Biochemist: The target is a bacterial flavodoxin-like domain-containing protein.

Target sequence: MTFCCWFTRIPTWYYGEAQCDWDDFFPTLEEIDFNGKLVALFGCGDQEDYAEYFCDALGTIRDIIEPRGATIVGHWPTAGYHFEASKGLADDDHFVGLAIDEDRQPELTAERVEKWVKQISEELHLDEILNA

Starting binder: EEIELSNGFPYKRLPYSDPPVLLEFIKRYILTASEGLIVADKKNKRVSVYFADESKDRPVMIEFDPKLQ

Backbone model:
């Protein structure tokens, strides 16, 4: 039984729906031109049960979109996480995006999301875009 | 006005000229998805999110256009 089949995702349109399979998501990203675009990434993982693959999707997505012109912002510190390895690292001390662990550190998610959204609102220049 | 995105997210138009509303949407998106992208296109004045929808073969894009009312 895969993790994503048990983890319910509920956008406002899709009550009770689960997003368990990203197989078609990654190939579709390969069709998009990201030149001139700023991109912030987020992902989830289980730092204990998948300690050697923690938030690997961050790295997979970065590796697809960066060659297509994406400028990635939203780097997030690895401090406070306890994993063995991750493809989603930007450097020794940062993930390339926000890492969420609802299995081991669910109590930290709200503050991590709040802080990160504030950070990327600046790095993506959202005020300039939305107030134009 | 209702905006129907090409990849099947028939989303109502939001007051996307208001950054606090967009930030609240992004927080909910992060809390409900396993991973995703927030994309800012400064040249075209667009902000987009991408997520997988199990009912579709391709990711669903929601586009926030501050010129839409």
């Amino acid at each position: 039984m895969t993790f994503c089949c048990w983890f319910t995702r509920i956008p406002t349109w899709y009550y009770g729906e689960a997003q368990c399979d990203w197989d078609d998501f990654f190939p579709t990203l390969e069709e998009i031109d990201f030149n001139g675009k700023l991109v912030a990434l987020f992902g989830c993982g289980d730092q204990e049960d998948y300690a050697e693959y923690f938030c690997d999707a961050l790295g997979t997505i970065r590796d697809i979109i960066e060659p297509r012109g994406a400028t990635i912002v939203g780097h997030w510190p690895t401090a406070g996480y306890h994993f063995e390895a991750s493809k989603g690292l930007a450097d020794d001390d940062h993930f390339v995006g926000l890492a969420i662990d609802e299995d081991r550190q669910p109590e930290l998610t709200a503050e991590r999301v709040e802080k990160w959204v504030k950070q990327i609102s600046e790095e993506l220049h959202l005020d300039e875009i939305l107030n134009a | 006005e209702e905006i129907e995105l090409s990849n099947g997210f028939p989303y109502k138009r939001l007051p996307y000229s208001d950054p606090p509303v967009l930030l609240e949407f992004i927080k909910r998106y992060i809390l409900t998805a396993s991973e995703g992208l927030i994309v800012a296109d400064k040249k075209n004045k667009r902000v987009s999110v991408y997520f997988a929808d199990e009912s579709k073969d391709r990711p669903v894009m929601i586009e926030f256009d501050p010129k839409l009312q």

Structural biologist: All structures and effects here come from computation, not from experiment.

Biochemist: The first candidate makes the binder edits L22D, R46I and V47W. What happens?

Structural biologist: Binder L22 rests on target L130, R46 grazes target I129, and V47 meets target L126 and L130. Predicted affinity is lower, so the start remains the running best. The binder shifts, W47 trades target L126 for I129, and D22 hardly reaches L130. A charge probably suits this hydrophobic patch poorly.

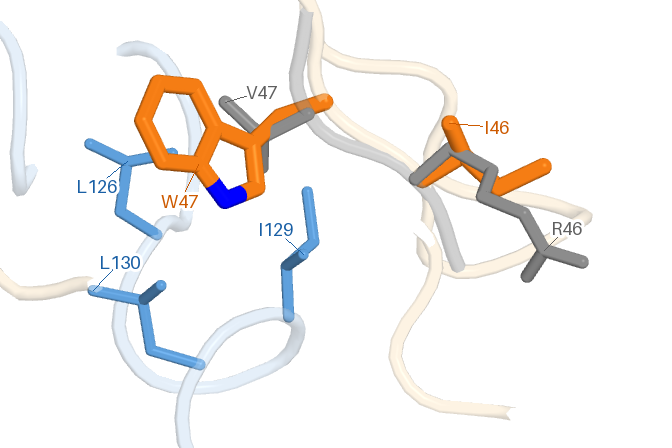
V47W and R46I beside target L126, I129 and L130, with old side chains gray, new ones orange and target residues blue. These views use one predicted model apiece and draw its polar contacts as dashes; the text goes by what most predictions agree on, which may be fewer bonds.

Biochemist: What about L37V, I38Y and D53N?

Structural biologist: Binder L37 sits among hydrophobic target residues including V39, L41 and I61. Binder I38 pairs with target A40's backbone and touches F42, W116 and L124; binder D53 has no stable partner. This candidate underperforms badly in silico. No reliable pose emerges, perhaps because valine underfills one site or tyrosine crowds the other.

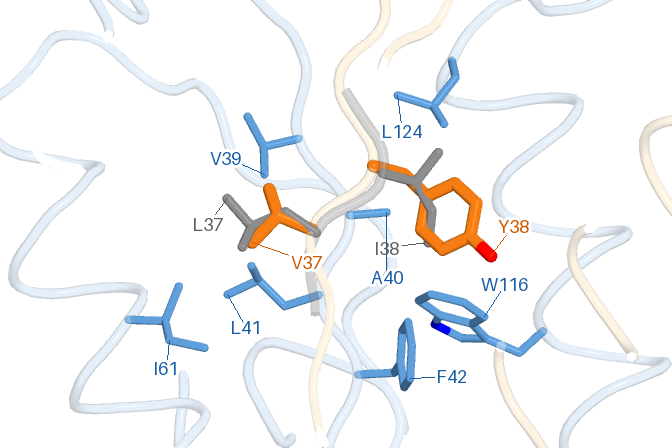
L37V and I38Y with target V39, L41, F42 and W116.

Biochemist: And L23I, Y29F and A52G?

Structural biologist: Binder L23 contacts target V117 and S121, Y29 target F42, and A52 target W22. The result is a poorer predicted binder. The pose moves, I23 and F29 only skim their partners, and G52 loses contact, suggesting that even modest edits can loosen packing.

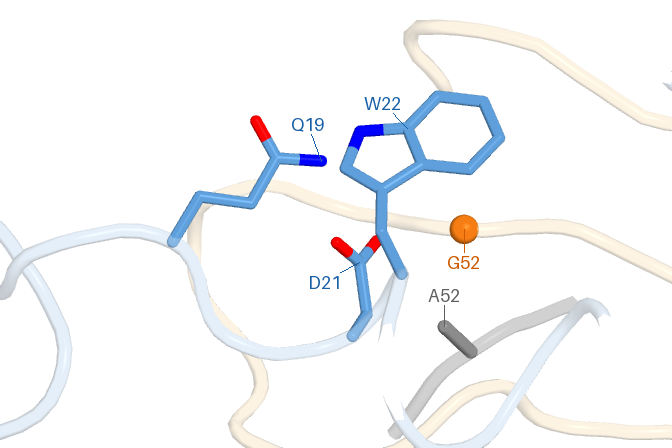
A52G near target Q19, D21 and W22.

Biochemist: How do L23Y, D41L and R46F fare?

Structural biologist: Binder L23 lies against target V117 and S121, D41 forms a salt bridge with target K37, and R46 brushes target I129. Predicted affinity is far lower. There is no dependable pose to interpret, though tyrosine may be too bulky beneath the binder's helix.

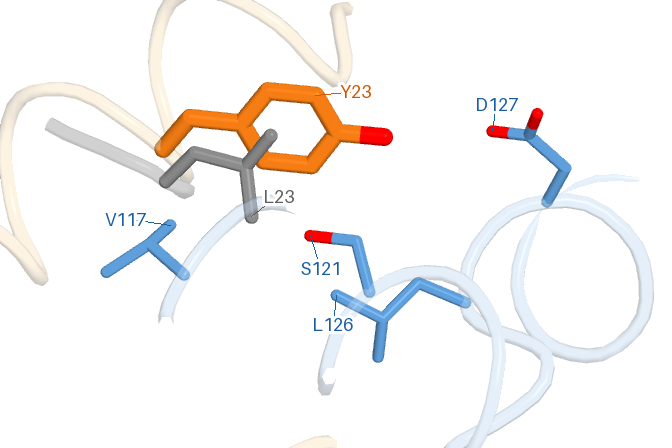
L23Y with target V117, S121, L126 and D127.

Biochemist: What do Y16L, Y29R and A52Y do?

Structural biologist: Binder Y16 grazes target L130, Y29 leans on target F42, and A52 touches target W22. This candidate outperforms the start in silico and becomes the running best. In a shifted pose, Y52 reaches target D21, while L16 and R29 make only glancing contact. Binder F9 gains target F25, and binder L22 gains target L126. Reseating may explain the benefit, but no edit is isolated.

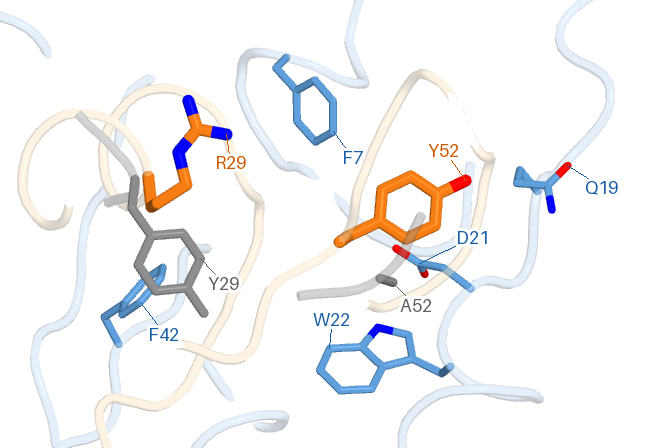
A52Y and Y29R with target D21, W22 and F42.

Biochemist: With those carried forward, what about R29N, I30Y and L31F?

Structural biologist: Binder I30 nestles among target F42, L98, V113 and W116; R29 skims target F42, and L31 target T109 and V113. This is a much poorer predicted binder. N29 loses contact, and F31 takes over much of the site that Y30 vacates. Tyrosine probably cannot fit where isoleucine does.

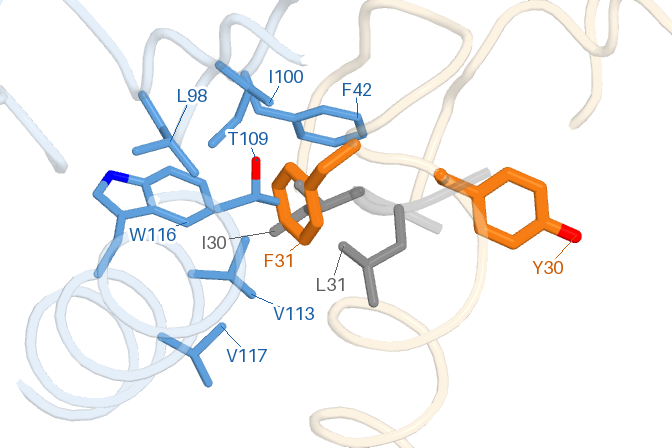
L31F and I30Y among target F42, L98, V113 and W116.

Biochemist: And E35Q, F51W and K56L?

Structural biologist: Binder E35 touches target W22, while binder F51 and K56 have no consistent partners. Predicted affinity is higher, making this the running best. Q35 contacts target W22, F25, A57 and I61 and hydrogen-bonds to target F42's backbone. Binder Y52 gains a hydrogen bond to target D21's backbone. W51 only brushes target F25, and L56 stays free. A neutral amide plausibly suits this hydrophobic recess better than a carboxylate, though the other edits may contribute.

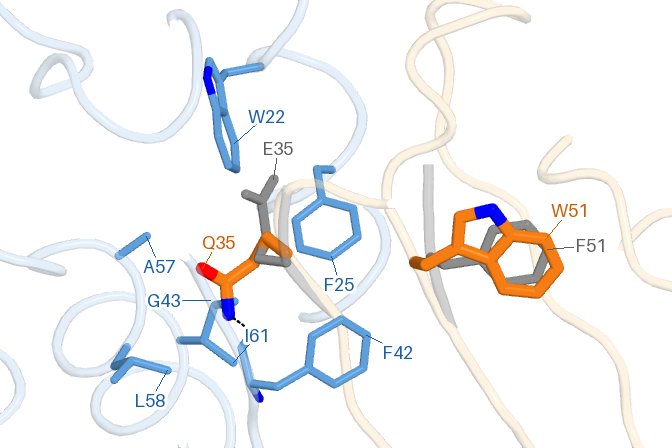
E35Q and F51W with target W22, F25, F42, A57 and I61.

Biochemist: Building on that, what happens with S17D, S34D and A40E?

Structural biologist: Binder S17 grazes target L130 and N131. S34 touches target T8 and A40 touches target L124, while their backbones pair with target C44 and L38, respectively. The candidate underperforms in silico. Both backbone bonds survive and E40 adds target I129, but D17 disengages and D34 trades target T8 for W6 and C44. Placing acids against nonpolar surfaces may be costly.

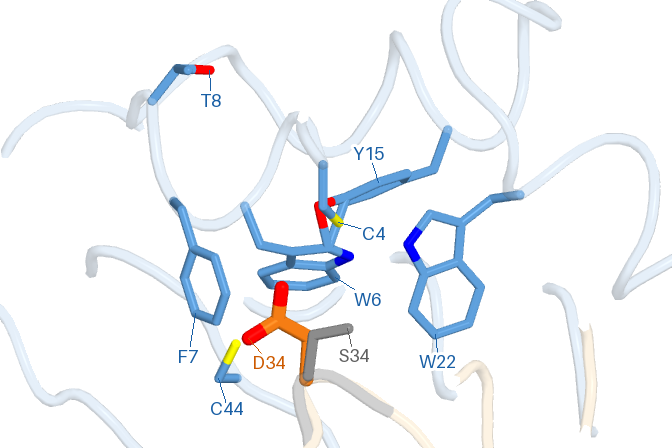
S34D near target W6, T8 and C44.

Biochemist: What about W51L, Y52A and P66L?

Structural biologist: Binder W51 skims target F25, Y52 engages target D21 and F25, and P66 rests on target L130. Predicted affinity is much lower. The binder shifts, bringing L51 to target F42 and A52 to target F7, while L66 loses contact. Losing the tyrosine's ring and hydrogen bond probably contributes.

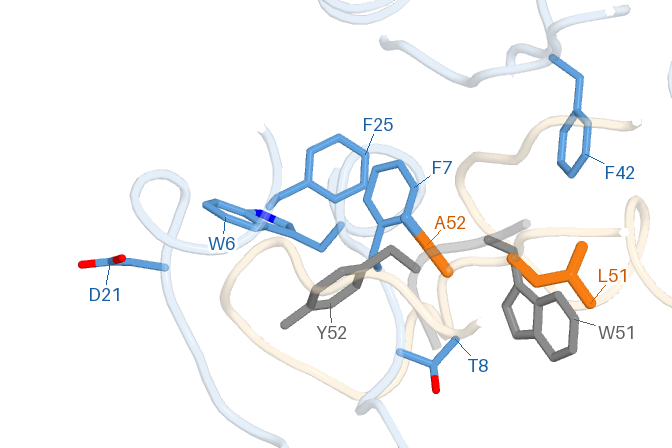
Y52A and W51L with target F7, D21, F25 and F42.

Biochemist: How about F9M, A40E and Y52V?

Structural biologist: Binder F9 touches target T28, A40 target L38 and L124, and Y52 target D21 and F25. These edits give a poorer predicted binder. All those partners remain and E40 adds target I129, but valine cannot make tyrosine's hydrogen bond. That loss or the added charge could be responsible.

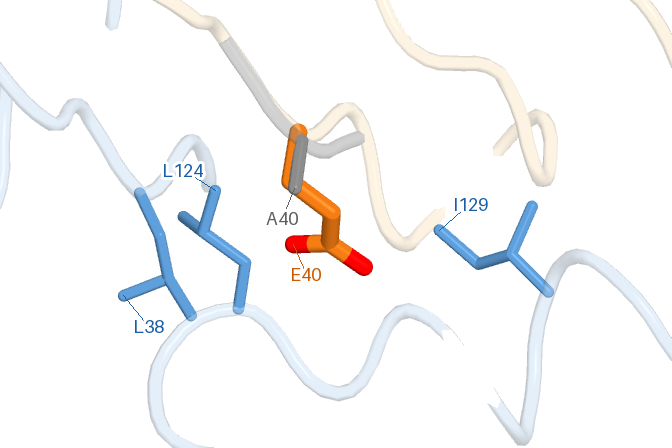
A40E beside target L38, L124 and I129.

Biochemist: What comes of R29F, L37Q and Y52W?

Structural biologist: Binder R29 brushes target F42, L37 lies among target L29, F34, V39 and L41, and Y52 holds target D21 and F25. In silico, this underperforms by a wide margin. The pose changes: F29 settles on target F42, Q37 meets only target L41 and I61, and W52 leaves its site. A polar side chain at 37 likely mismatches its oily surroundings.

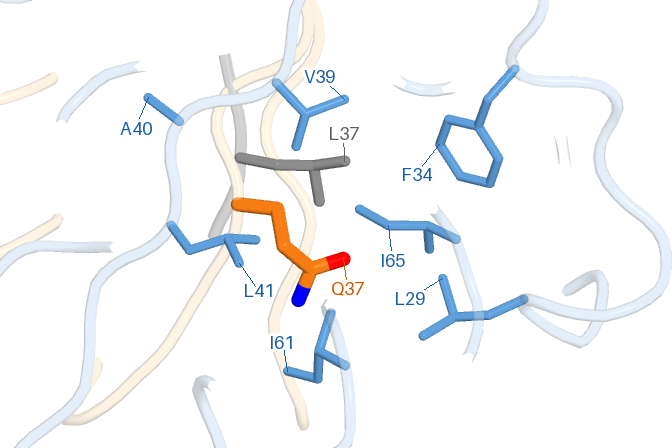
L37Q among target L29, F34, V39, L41 and I61.

Biochemist: And L16M, D41Q and K42L?

Structural biologist: Binder L16 grazes target L130, D41 touches target K37, and K42 contacts target I129 and forms a salt bridge with target E128. Predicted affinity is essentially unchanged, so the running best stays. M16 sits more firmly on L130, Q41 keeps K37, and L42 meets target H125, E128 and I129. Extra packing may offset the lost salt bridge.

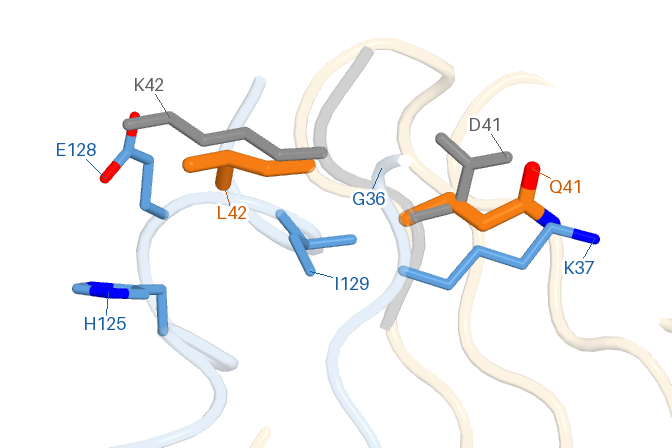
K42L and D41Q with target K37, H125, E128 and I129.

Biochemist: What do D18F, I30Y and E54V give?

Structural biologist: Binder D18 skims target L130, I30 fills the site around target F42 and W116, and E54 touches target C4. They give a far poorer predicted binder. F18 gains packing around target L126 and V54 meets target T8, but Y30 turns toward target I100, E102 and T109. Again, tyrosine seems unable to replace isoleucine here.

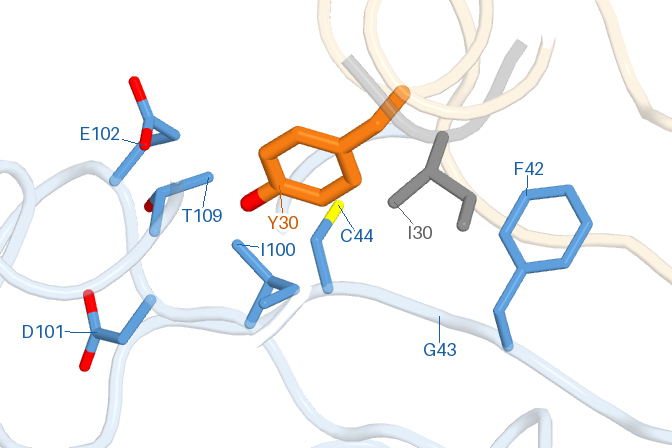
I30Y with target F42, I100, E102 and T109.

Biochemist: How do K27R, G36M and P66D compare?

Structural biologist: Binder K27 lies along target V113 and V117 and forms a salt bridge with target E114. G36 pairs with target F42's backbone, and P66 touches target L130. Predicted affinity is far lower. R27 keeps only V117 and D66 detaches, while M36 retains the backbone bond and presses against F42. Lost contacts or crowding at 36 could each matter.

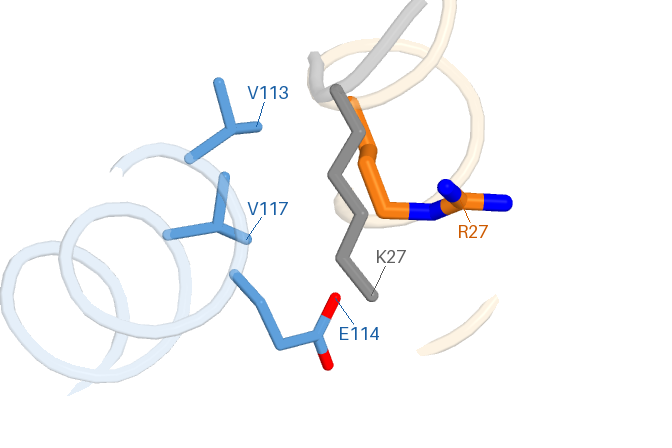
K27R beside target V113, E114 and V117.

Biochemist: What about R29E, S34V and I38D?

Structural biologist: Binder R29 grazes target F42, S34 meets target T8 and C44, and I38's side chain sits against target F42, W116 and L124. This candidate severely underperforms in silico. It has no trustworthy pose, but burying aspartate in I38's hydrophobic site is a likely problem.

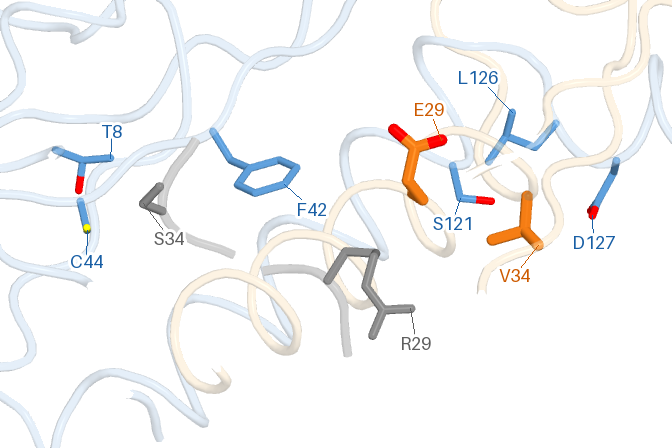
S34V and R29E, laid onto the earlier design's pose, with target T8, F42 and C44.

Biochemist: And D18E, A40V and K45R?

Structural biologist: Binder D18 brushes target L130, A40 meets target L38 and L124, and K45 touches target A132. Predicted affinity is lower. E18 changes little, V40 adds target I129, and R45 hydrogen-bonds to the backbones of target I129 and A132. Those gains don't explain the result; losses elsewhere, including binder L23's contact with target S121, might.

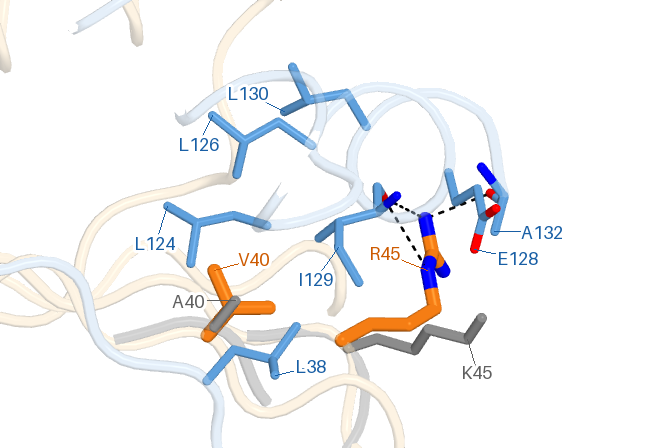
A40V and K45R with target L38, L124, I129 and A132.

Biochemist: What happens with S34G, V39T and W51Y?

Structural biologist: Binder S34 meets target T8 and C44, V39 contacts target F34, K37 and V39, and W51 skims target F25. The candidate performs about equally in silico, and the running best stays. G34 keeps the backbone bond to C44, T39 retains target F34 and V39, and Y51 still skims F25. The edits seem to preserve what matters.

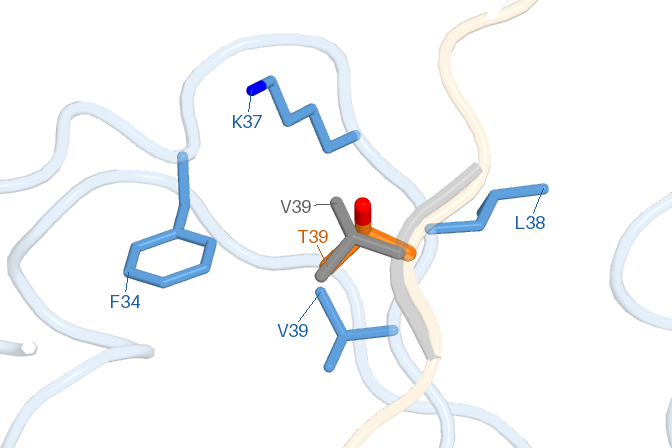
V39T beside target F34, K37, L38 and V39.

Biochemist: Which design is best overall?

Structural biologist: The one carrying Y16L, Y29R, E35Q, F51W, A52Y and K56L, a far better predicted binder than the start.

Its sequence: EEIELSNGFPYKRLPLSDPPVLLEFIKRRILTASQGLIVADKKNKRVSVYWYDESLDRPVMIEFDPKLQ

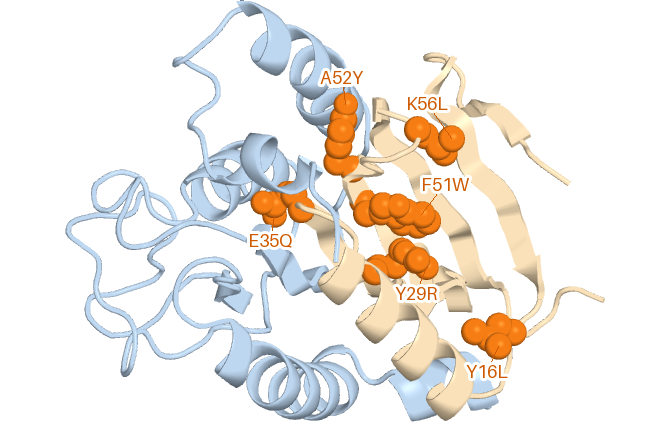
The final complex, with the target pale blue, the binder pale orange and side chains that differ from the start as orange spheres.

Biochemist: So what does this target want from a binder?

Structural biologist: Since edits come in groups, individual preferences are inferences. The predictions favor a binder strand paired with the target's sheet, with binder positions 34, 36, 38 and 40 bonding to the backbones of target C44, F42, A40 and L38. Hydrophobic packing comes from binder L37 and I38, joined by I30 and L23 on the helix, while binder L22, V47 and P66 cover the patch around target L126 and L130.

They also favor neutral glutamine at binder position 35 and tyrosine at 52, each combining packing with a hydrogen bond, along with lysine at 27 facing target E114 and small residues at 36 and 40. Binder positions 16, 39, 41 and 42 appear more tolerant, and 51 accepts tyrosine as well as tryptophan. The predictions argue against tyrosine at 30 or 38, shrinking L37 or making it polar, and placing acids against the target's hydrophobic surfaces.